Target: DUF4177 domain-containing protein, from Leptolinea: MTEWEYLEFETEYYQVDRINGKTQSEKKFVWQYLLEIGKEGWEVVSMLYDSEHRRRIYLAKRIIESNRE

Starting design, an antibody with each chain numbered sequentially from its first residue: VH: EVQLVESGAEVKKPGASVKVSCKASGYTFTDYDMHWVRQAPGQRLEWMGWIDTEYGETKYSQKFQDRVTITRDTSASTAYMELSSLRSEDTAIYYCARPLGFNLQVLLTGEFGIMAYWGQGTLVTVSS VL: QSALTQPASVSGSPGQSITISCTGTSSDIGKYNLVSWFQQHPGKAPKLMLYDVSKRPSGVSSRFSGSKSGNTASLTISGLQAEDEADYYCSSLTANVEQVFGGGTKLTVL

How each edit affects binding is judged on a computer, from a model's view of the interface, so the structures and the outcomes alike are computed, not measured.

## Trial 1: VH K59E

The edit is K59E, in CDR-H2 of VH. It is expected to reduce affinity, so the starting design remains the current lead. Before the edit, VH K59 lies against the target's Y13, a tyrosine in an exposed loop. After it, the model can't place E59 with any confidence, so we don't know what the glutamate touches, if anything. The edit swaps a long, positively charged side chain for a shorter, negative one. A likely reason for the loss is that the glutamate doesn't replace the lysine's contact with the ring of Y13.

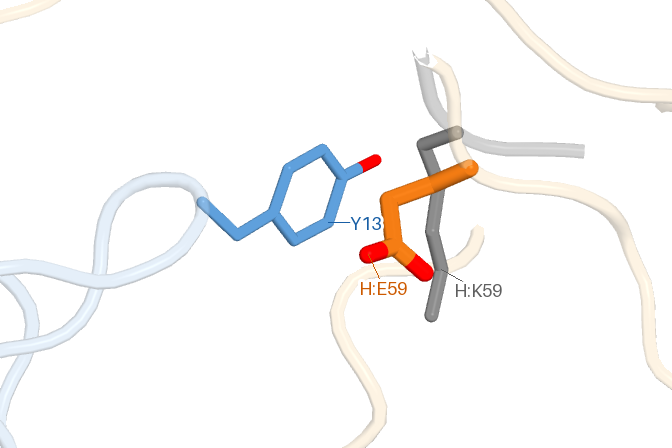
VH K59E, with the old side chain in gray, the new one in orange and the target's Y13 in blue. Here and below, any dashes link polar atoms that lie close in one sampled model; the text counts only contacts that most of the models share.

## Trial 2: VH D52L + Q105E

Two edits come together here: D52L in CDR-H2 and Q105E in CDR-H3, both in VH. The pair is predicted to be harmful, and the current lead stays as it is. VH D52 starts out in a salt bridge with R56, an arginine on one of the target's strands. VH Q105 has no lasting contact with the target. Neither new side chain gets a reliable position. Leucine carries no charge, so the salt bridge can't survive the edit, and that probably contributes to the loss. What Q105E adds can't be read from this trial alone.

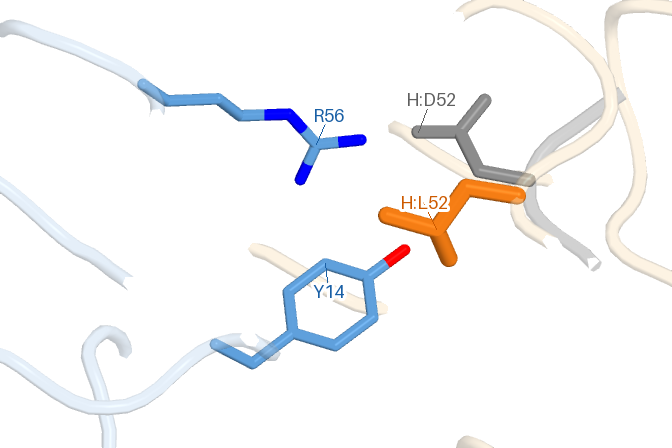
VH D52L, shown with the target's Y14 and R56.

## Trial 3: VH Y55A + E57R

Again there are two edits in VH, both in CDR-H2: Y55A and E57R. Together they are expected to reduce affinity by a large margin, and the current lead doesn't change. VH Y55 rests against M47 and Y49 on the target's strands. VH E57 does two jobs: its side chain hydrogen-bonds to the backbone of Y13 and forms a salt bridge with R56. Neither replacement is placed with confidence. The arginine at 57 would bring a positive charge to a site that had been pairing with the target's own arginine, which is a plausible source of trouble. But alanine also strips away a whole aromatic ring, and the trial can't divide the blame.

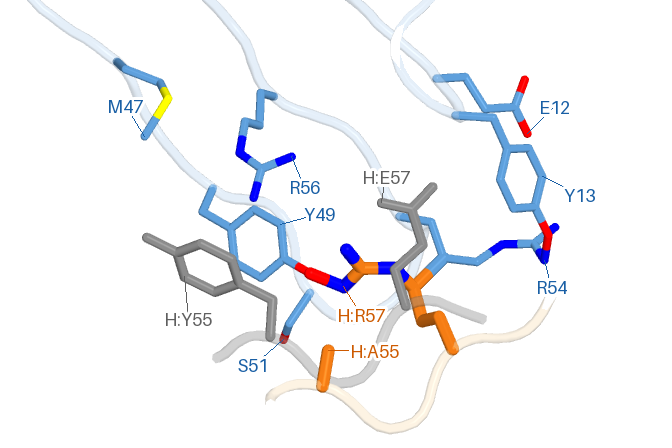
VH Y55A and E57R, shown with the target's E12, Y13, M47, Y49, S51, R54 and R56.

## Trial 4: VH D52L

Now D52L is made alone, in CDR-H2 of VH. On its own it is still predicted to be harmful, so aspartate stays at 52 in the current lead. The old contact is the salt bridge to the target's R56, and the new leucine has no dependable position. This helps us read trial 2: D52L is enough for a predicted loss without Q105E. The simplest inference is that, in this setting, leucine doesn't make up for the lost charge pair.

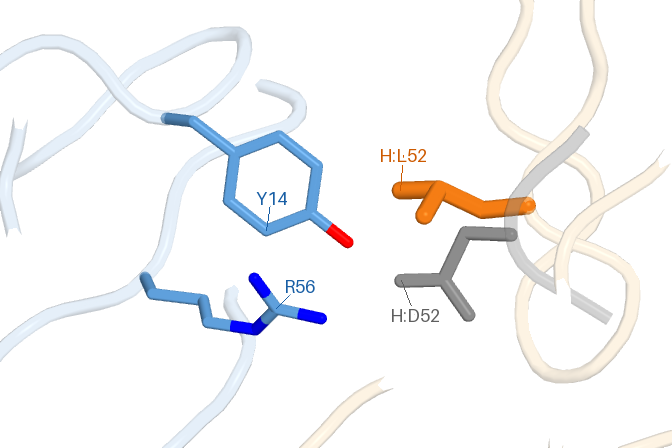
VH D52L as a single edit, shown with the target's Y14 and R56.

## Trial 5: VH Y55Q + K59R

The edits are Y55Q and K59R, both in CDR-H2 of VH. The pair is expected to reduce affinity, and the current lead holds. VH Y55 covers the target's M47 and Y49, while VH K59 touches Y13. In the edited model, neither residue is seen clearly enough to assign contacts. K59R keeps the positive charge, whereas Y55Q trades an aromatic ring for a polar, flexible chain. That second change looks like the poorer match for a methionine and a tyrosine, though the two edits aren't separated here.

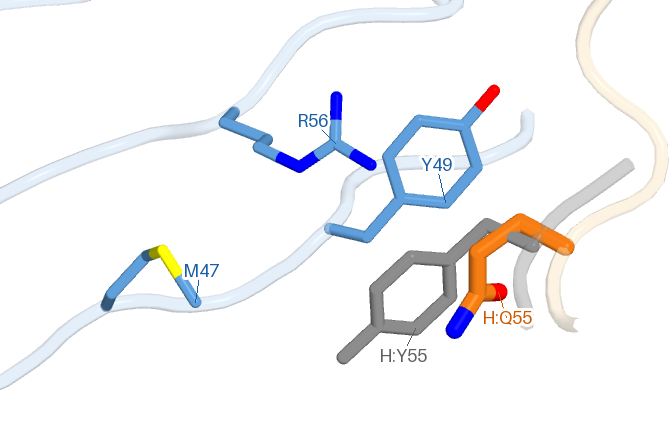
VH Y55Q, shown with the target's M47, Y49 and R56.

## Trial 6: VH Y55T

This is a single edit, Y55T, in CDR-H2 of VH. It is predicted to be harmful, so the tyrosine remains in the current lead. The side chain being replaced sits on the target's M47 and Y49, and the model gives no trustworthy placement for the threonine. With nothing else changed, the result belongs to position 55. Threonine is small and has no ring, so it probably can't cover the same surface.

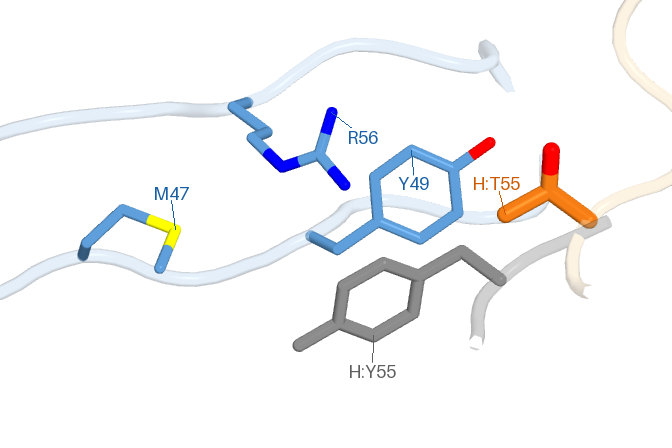
VH Y55T, shown with the target's M47, Y49 and R56.

## Trial 7: VH D52L + N103W

Two VH edits are made together: D52L in CDR-H2 and N103W in CDR-H3. The pair is expected to enhance affinity, and both edits are carried forward into a new current lead. At 52, the salt bridge with the target's R56 is gone, but the leucine now lies against that same arginine. At 103, the asparagine had no steady contact, while the tryptophan reaches M47. D52L alone was predicted to be harmful, so the gain depends on having N103W beside it. A large aromatic side chain meeting a methionine is a reasonable explanation, although N103W is never tried by itself.

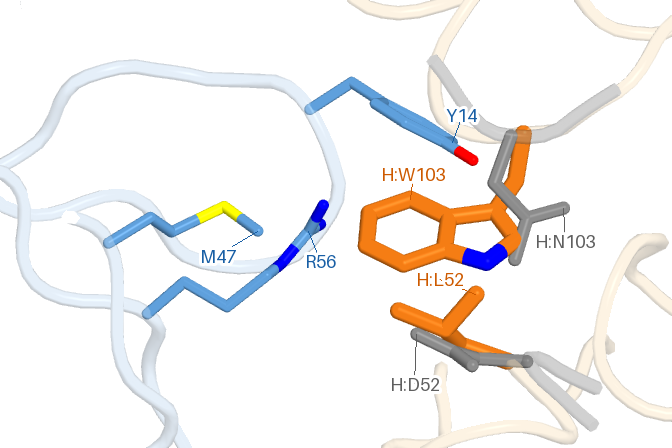
VH D52L and N103W, shown with the target's Y14, M47 and R56.

## Trial 8: VH Y55I + L107F + F112W, VL V97W

Four edits arrive at once: Y55I in CDR-H2, L107F and F112W in CDR-H3, all in VH, and V97W in CDR-L3 of VL. The set is predicted to be strongly harmful, and the current lead is kept. All four original residues are in use. VH Y55 touches Y49 and R56; VH L107 meets Y14, V30 and Y58; VH F112 lies on Y13 and Y14; and VL V97 contacts Y13, Q15 and F29. None of the replacements has a reliable position. Three of them are bulkier than what they replace, so crowding is a fair guess, but no single edit can be blamed.

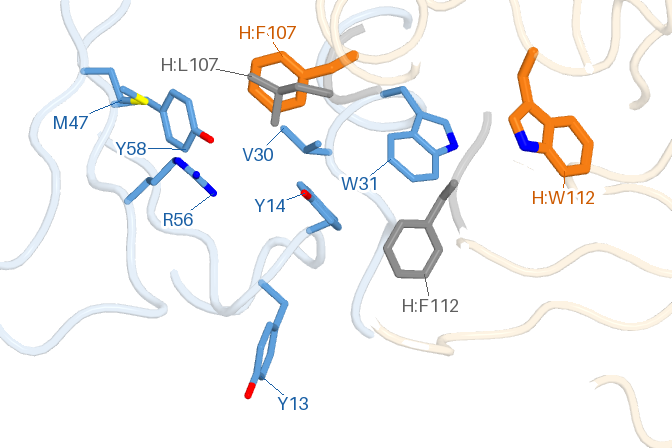
VH L107F and F112W, shown with the target's Y13, Y14, V30, W31, M47, R56 and Y58.

## Trial 9: VH K59W + L107I

The edits are K59W in CDR-H2 and L107I in CDR-H3, both in VH. Together they are expected to reduce affinity, so neither enters the current lead. Yet the local contacts look respectable. W59 keeps touching the target's Y13 and adds a hydrogen bond to it. I107 stays on Y14 and V30, exchanges Y58 for R56, and gains a backbone-to-backbone hydrogen bond with W31. The losses are elsewhere: VH L52 and Y55 both let go of R56, and VH E57 gives up its bond to the backbone of Y13 while gaining one to Y49. The contacts don't settle the matter; weaker cover over R56 is one possible cause.

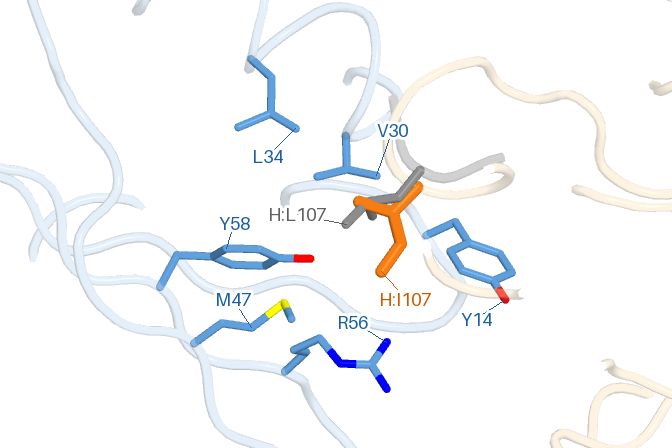
VH L107I, shown with the target's Y14, V30, L34, M47, R56 and Y58.

## Trial 10: VH Y55V

Here the only edit is Y55V, in CDR-H2 of VH. It is predicted to be harmful, and tyrosine stays in the current lead. This time the new side chain is placed: V55 still touches the target's Y49 but no longer reaches R56. Around it, VH L52 also loses R56, VH E57 loses its salt bridge with R56, and VH W50 loses Y13. Some contacts appear in exchange, including W103 on R56 and a hydrogen bond from the backbone of VH T58 to Y13. Valine is greasy but small, and that shortfall in size probably matters.

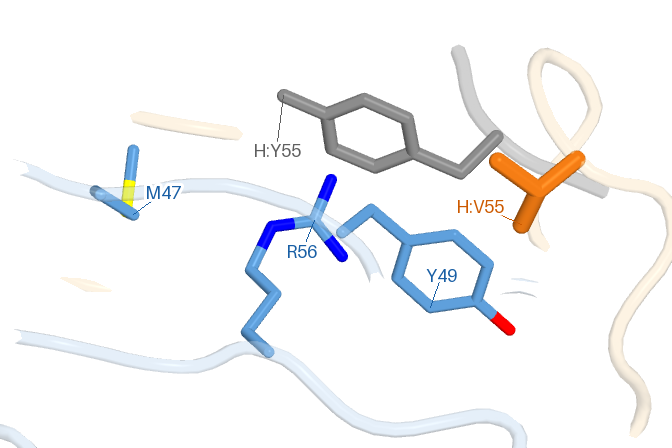
VH Y55V, shown with the target's M47, Y49 and R56.

## Trial 11: VL N33D

The edit is N33D, in CDR-L1 of VL. It is predicted to be harmless, making about no difference, and the current lead is left unchanged. Neither the asparagine nor the aspartate has a lasting contact with the target. The edit adds a negative charge, but apparently at a place where the target hardly feels it.

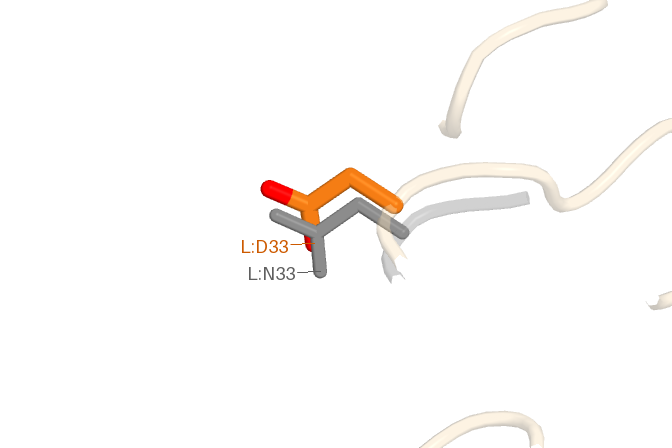
VL N33D, with no target residue close enough to be drawn.

## Trial 12: VH G101F

The edit is G101F, in CDR-H3 of VH. It is expected to enhance affinity, and F101 joins D52L and N103W in the current lead. Oddly, neither the glycine nor the phenylalanine has a steady contact with the target. The changes show up elsewhere. VH D33 now rests on Y14 as well as hydrogen-bonding to it, VH F112 reaches F29, and VL K31 forms a salt bridge with E26. In return, VH K59 lets go of Y13 and VL V97 lets go of F29. Any benefit must be indirect. Perhaps the bulky ring steadies the loop, but the contacts alone don't show that.

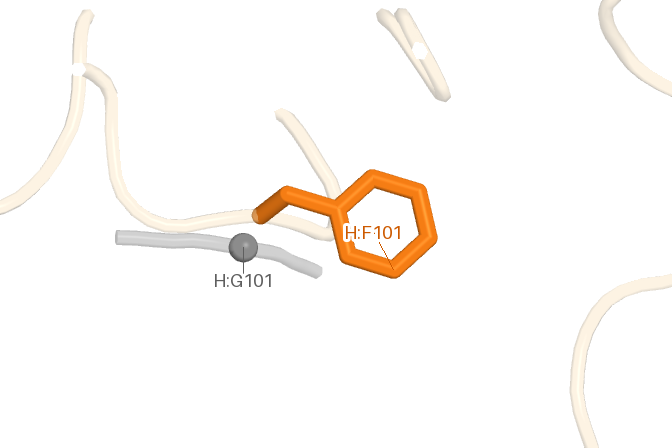
VH G101F, with no target residue close enough to be drawn.

## Trial 13: VH D33F + G56L + F112W, VL V97M

Four edits come together: D33F in CDR-H1, G56L in CDR-H2 and F112W in CDR-H3, all in VH, plus V97M in CDR-L3 of VL. The set is predicted to be strongly harmful, and the current lead stands. VH D33 hydrogen-bonds to Y14 and lies against it, VH F112 touches Y13, Y14 and F29, and VL V97 meets Y13. VH G56 has only a slight contact with Y49. All four new side chains lack a clear placement. Phenylalanine at 33 can't offer the aspartate's charge or its side-chain hydrogen bond, a likely part of the problem, but the shares remain unknown.

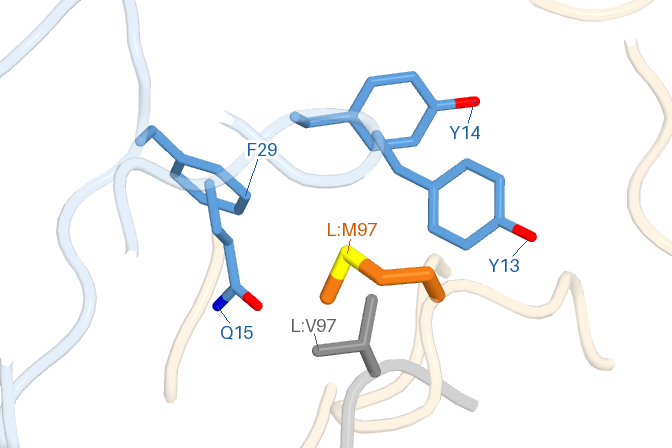
VL V97M, shown with the target's Y13, Y14, Q15 and F29.

## Trial 14: VH D33N

The edit is D33N, in CDR-H1 of VH. This single edit is expected to reduce affinity by a large margin, and the aspartate stays in the current lead. It is a small change on paper: the two side chains are nearly the same size, and both are polar. D33 had a hydrogen bond to the target's Y14 and lay against its ring; N33 has no position we can rely on. What plainly differs is the negative charge, so the charge itself probably matters here.

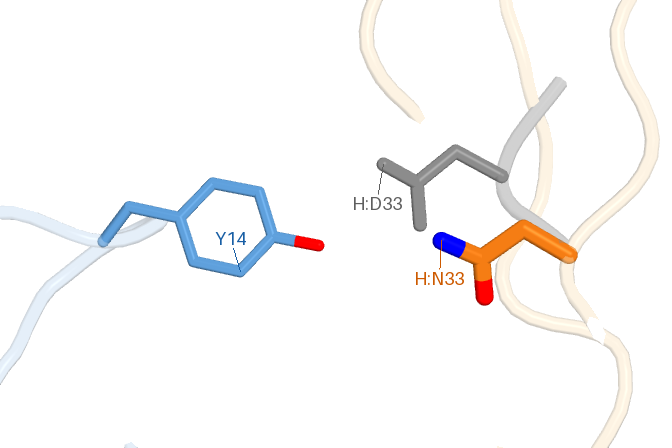
VH D33N, shown with the target's Y14.

## Trial 15: VH Y55F + K59E + I114V, VL N33D

Four edits are made together: Y55F and K59E in CDR-H2 and I114V in CDR-H3, all in VH, with N33D in CDR-L1 of VL. The set is predicted to be helpful, and all four edits enter the current lead. F55 keeps the target's Y49 and R56 and adds M47. E59 now lies against E12, a pairing of like charges that would not by itself suggest a gain. V114, like the isoleucine before it, only grazes Y13, and D33 in VL still has no steady contact. The ring kept at 55 offers the clearest reason, but no edit here is isolated. K59E alone was predicted to be harmful in the starting design, where K59 touched Y13; in the lead just before this trial, that contact was already gone.

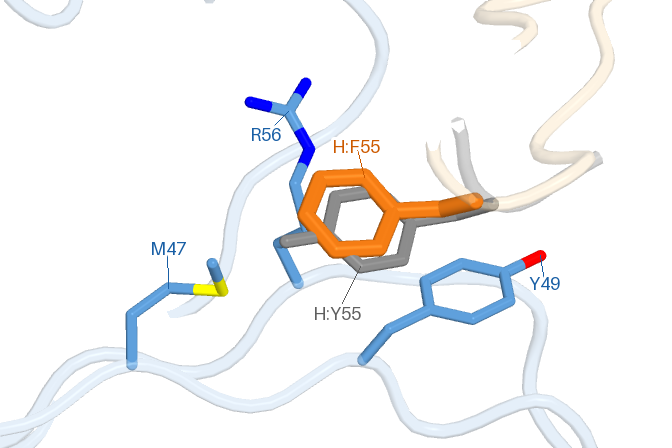
VH Y55F, shown with the target's M47, Y49 and R56.

## The overall best

The design from trial 15 is the overall best, and its predicted affinity is far better than the starting design's. It carries D52L, Y55F, K59E, G101F, N103W and I114V in VH, and N33D in VL: VH: EVQLVESGAEVKKPGASVKVSCKASGYTFTDYDMHWVRQAPGQRLEWMGWILTEFGETEYSQKFQDRVTITRDTSASTAYMELSSLRSEDTAIYYCARPLFFWLQVLLTGEFGVMAYWGQGTLVTVSS VL: QSALTQPASVSGSPGQSITISCTGTSSDIGKYDLVSWFQQHPGKAPKLMLYDVSKRPSGVSSRFSGSKSGNTASLTISGLQAEDEADYYCSSLTANVEQVFGGGTKLTVL

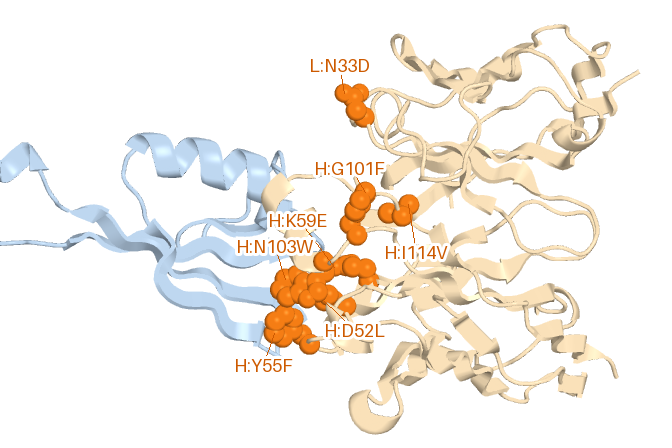
The whole final complex, with the target in pale blue, the binder in pale orange and the side chains that differ from the start as orange spheres.

## What this target wants from a binder

The predictions favor a broad, flat side chain at VH 55, over M47, Y49 and R56. Tyrosine and phenylalanine both appear in leads; threonine and valine each lose alone, and alanine, glutamine and isoleucine lose in company. They also favor a negative charge at VH 33, facing Y14, where even asparagine costs a great deal. VH E57 bonds to the Y13 backbone and pairs with R56, so acid looks right there, though its only replacement, arginine, was tried alongside Y55A.

At VH 52, leucine is favored only with tryptophan at 103; without it, aspartate is the better choice. VH 59 depends on its surroundings, so glutamate there deserves caution. VH L107 and F112 and VL V97 cover the tyrosines and F29, and the predictions favor leaving them alone, although their replacements failed only in combinations. Phenylalanine at VH 101 is favored without touching the target, a reminder that contacts don't explain everything.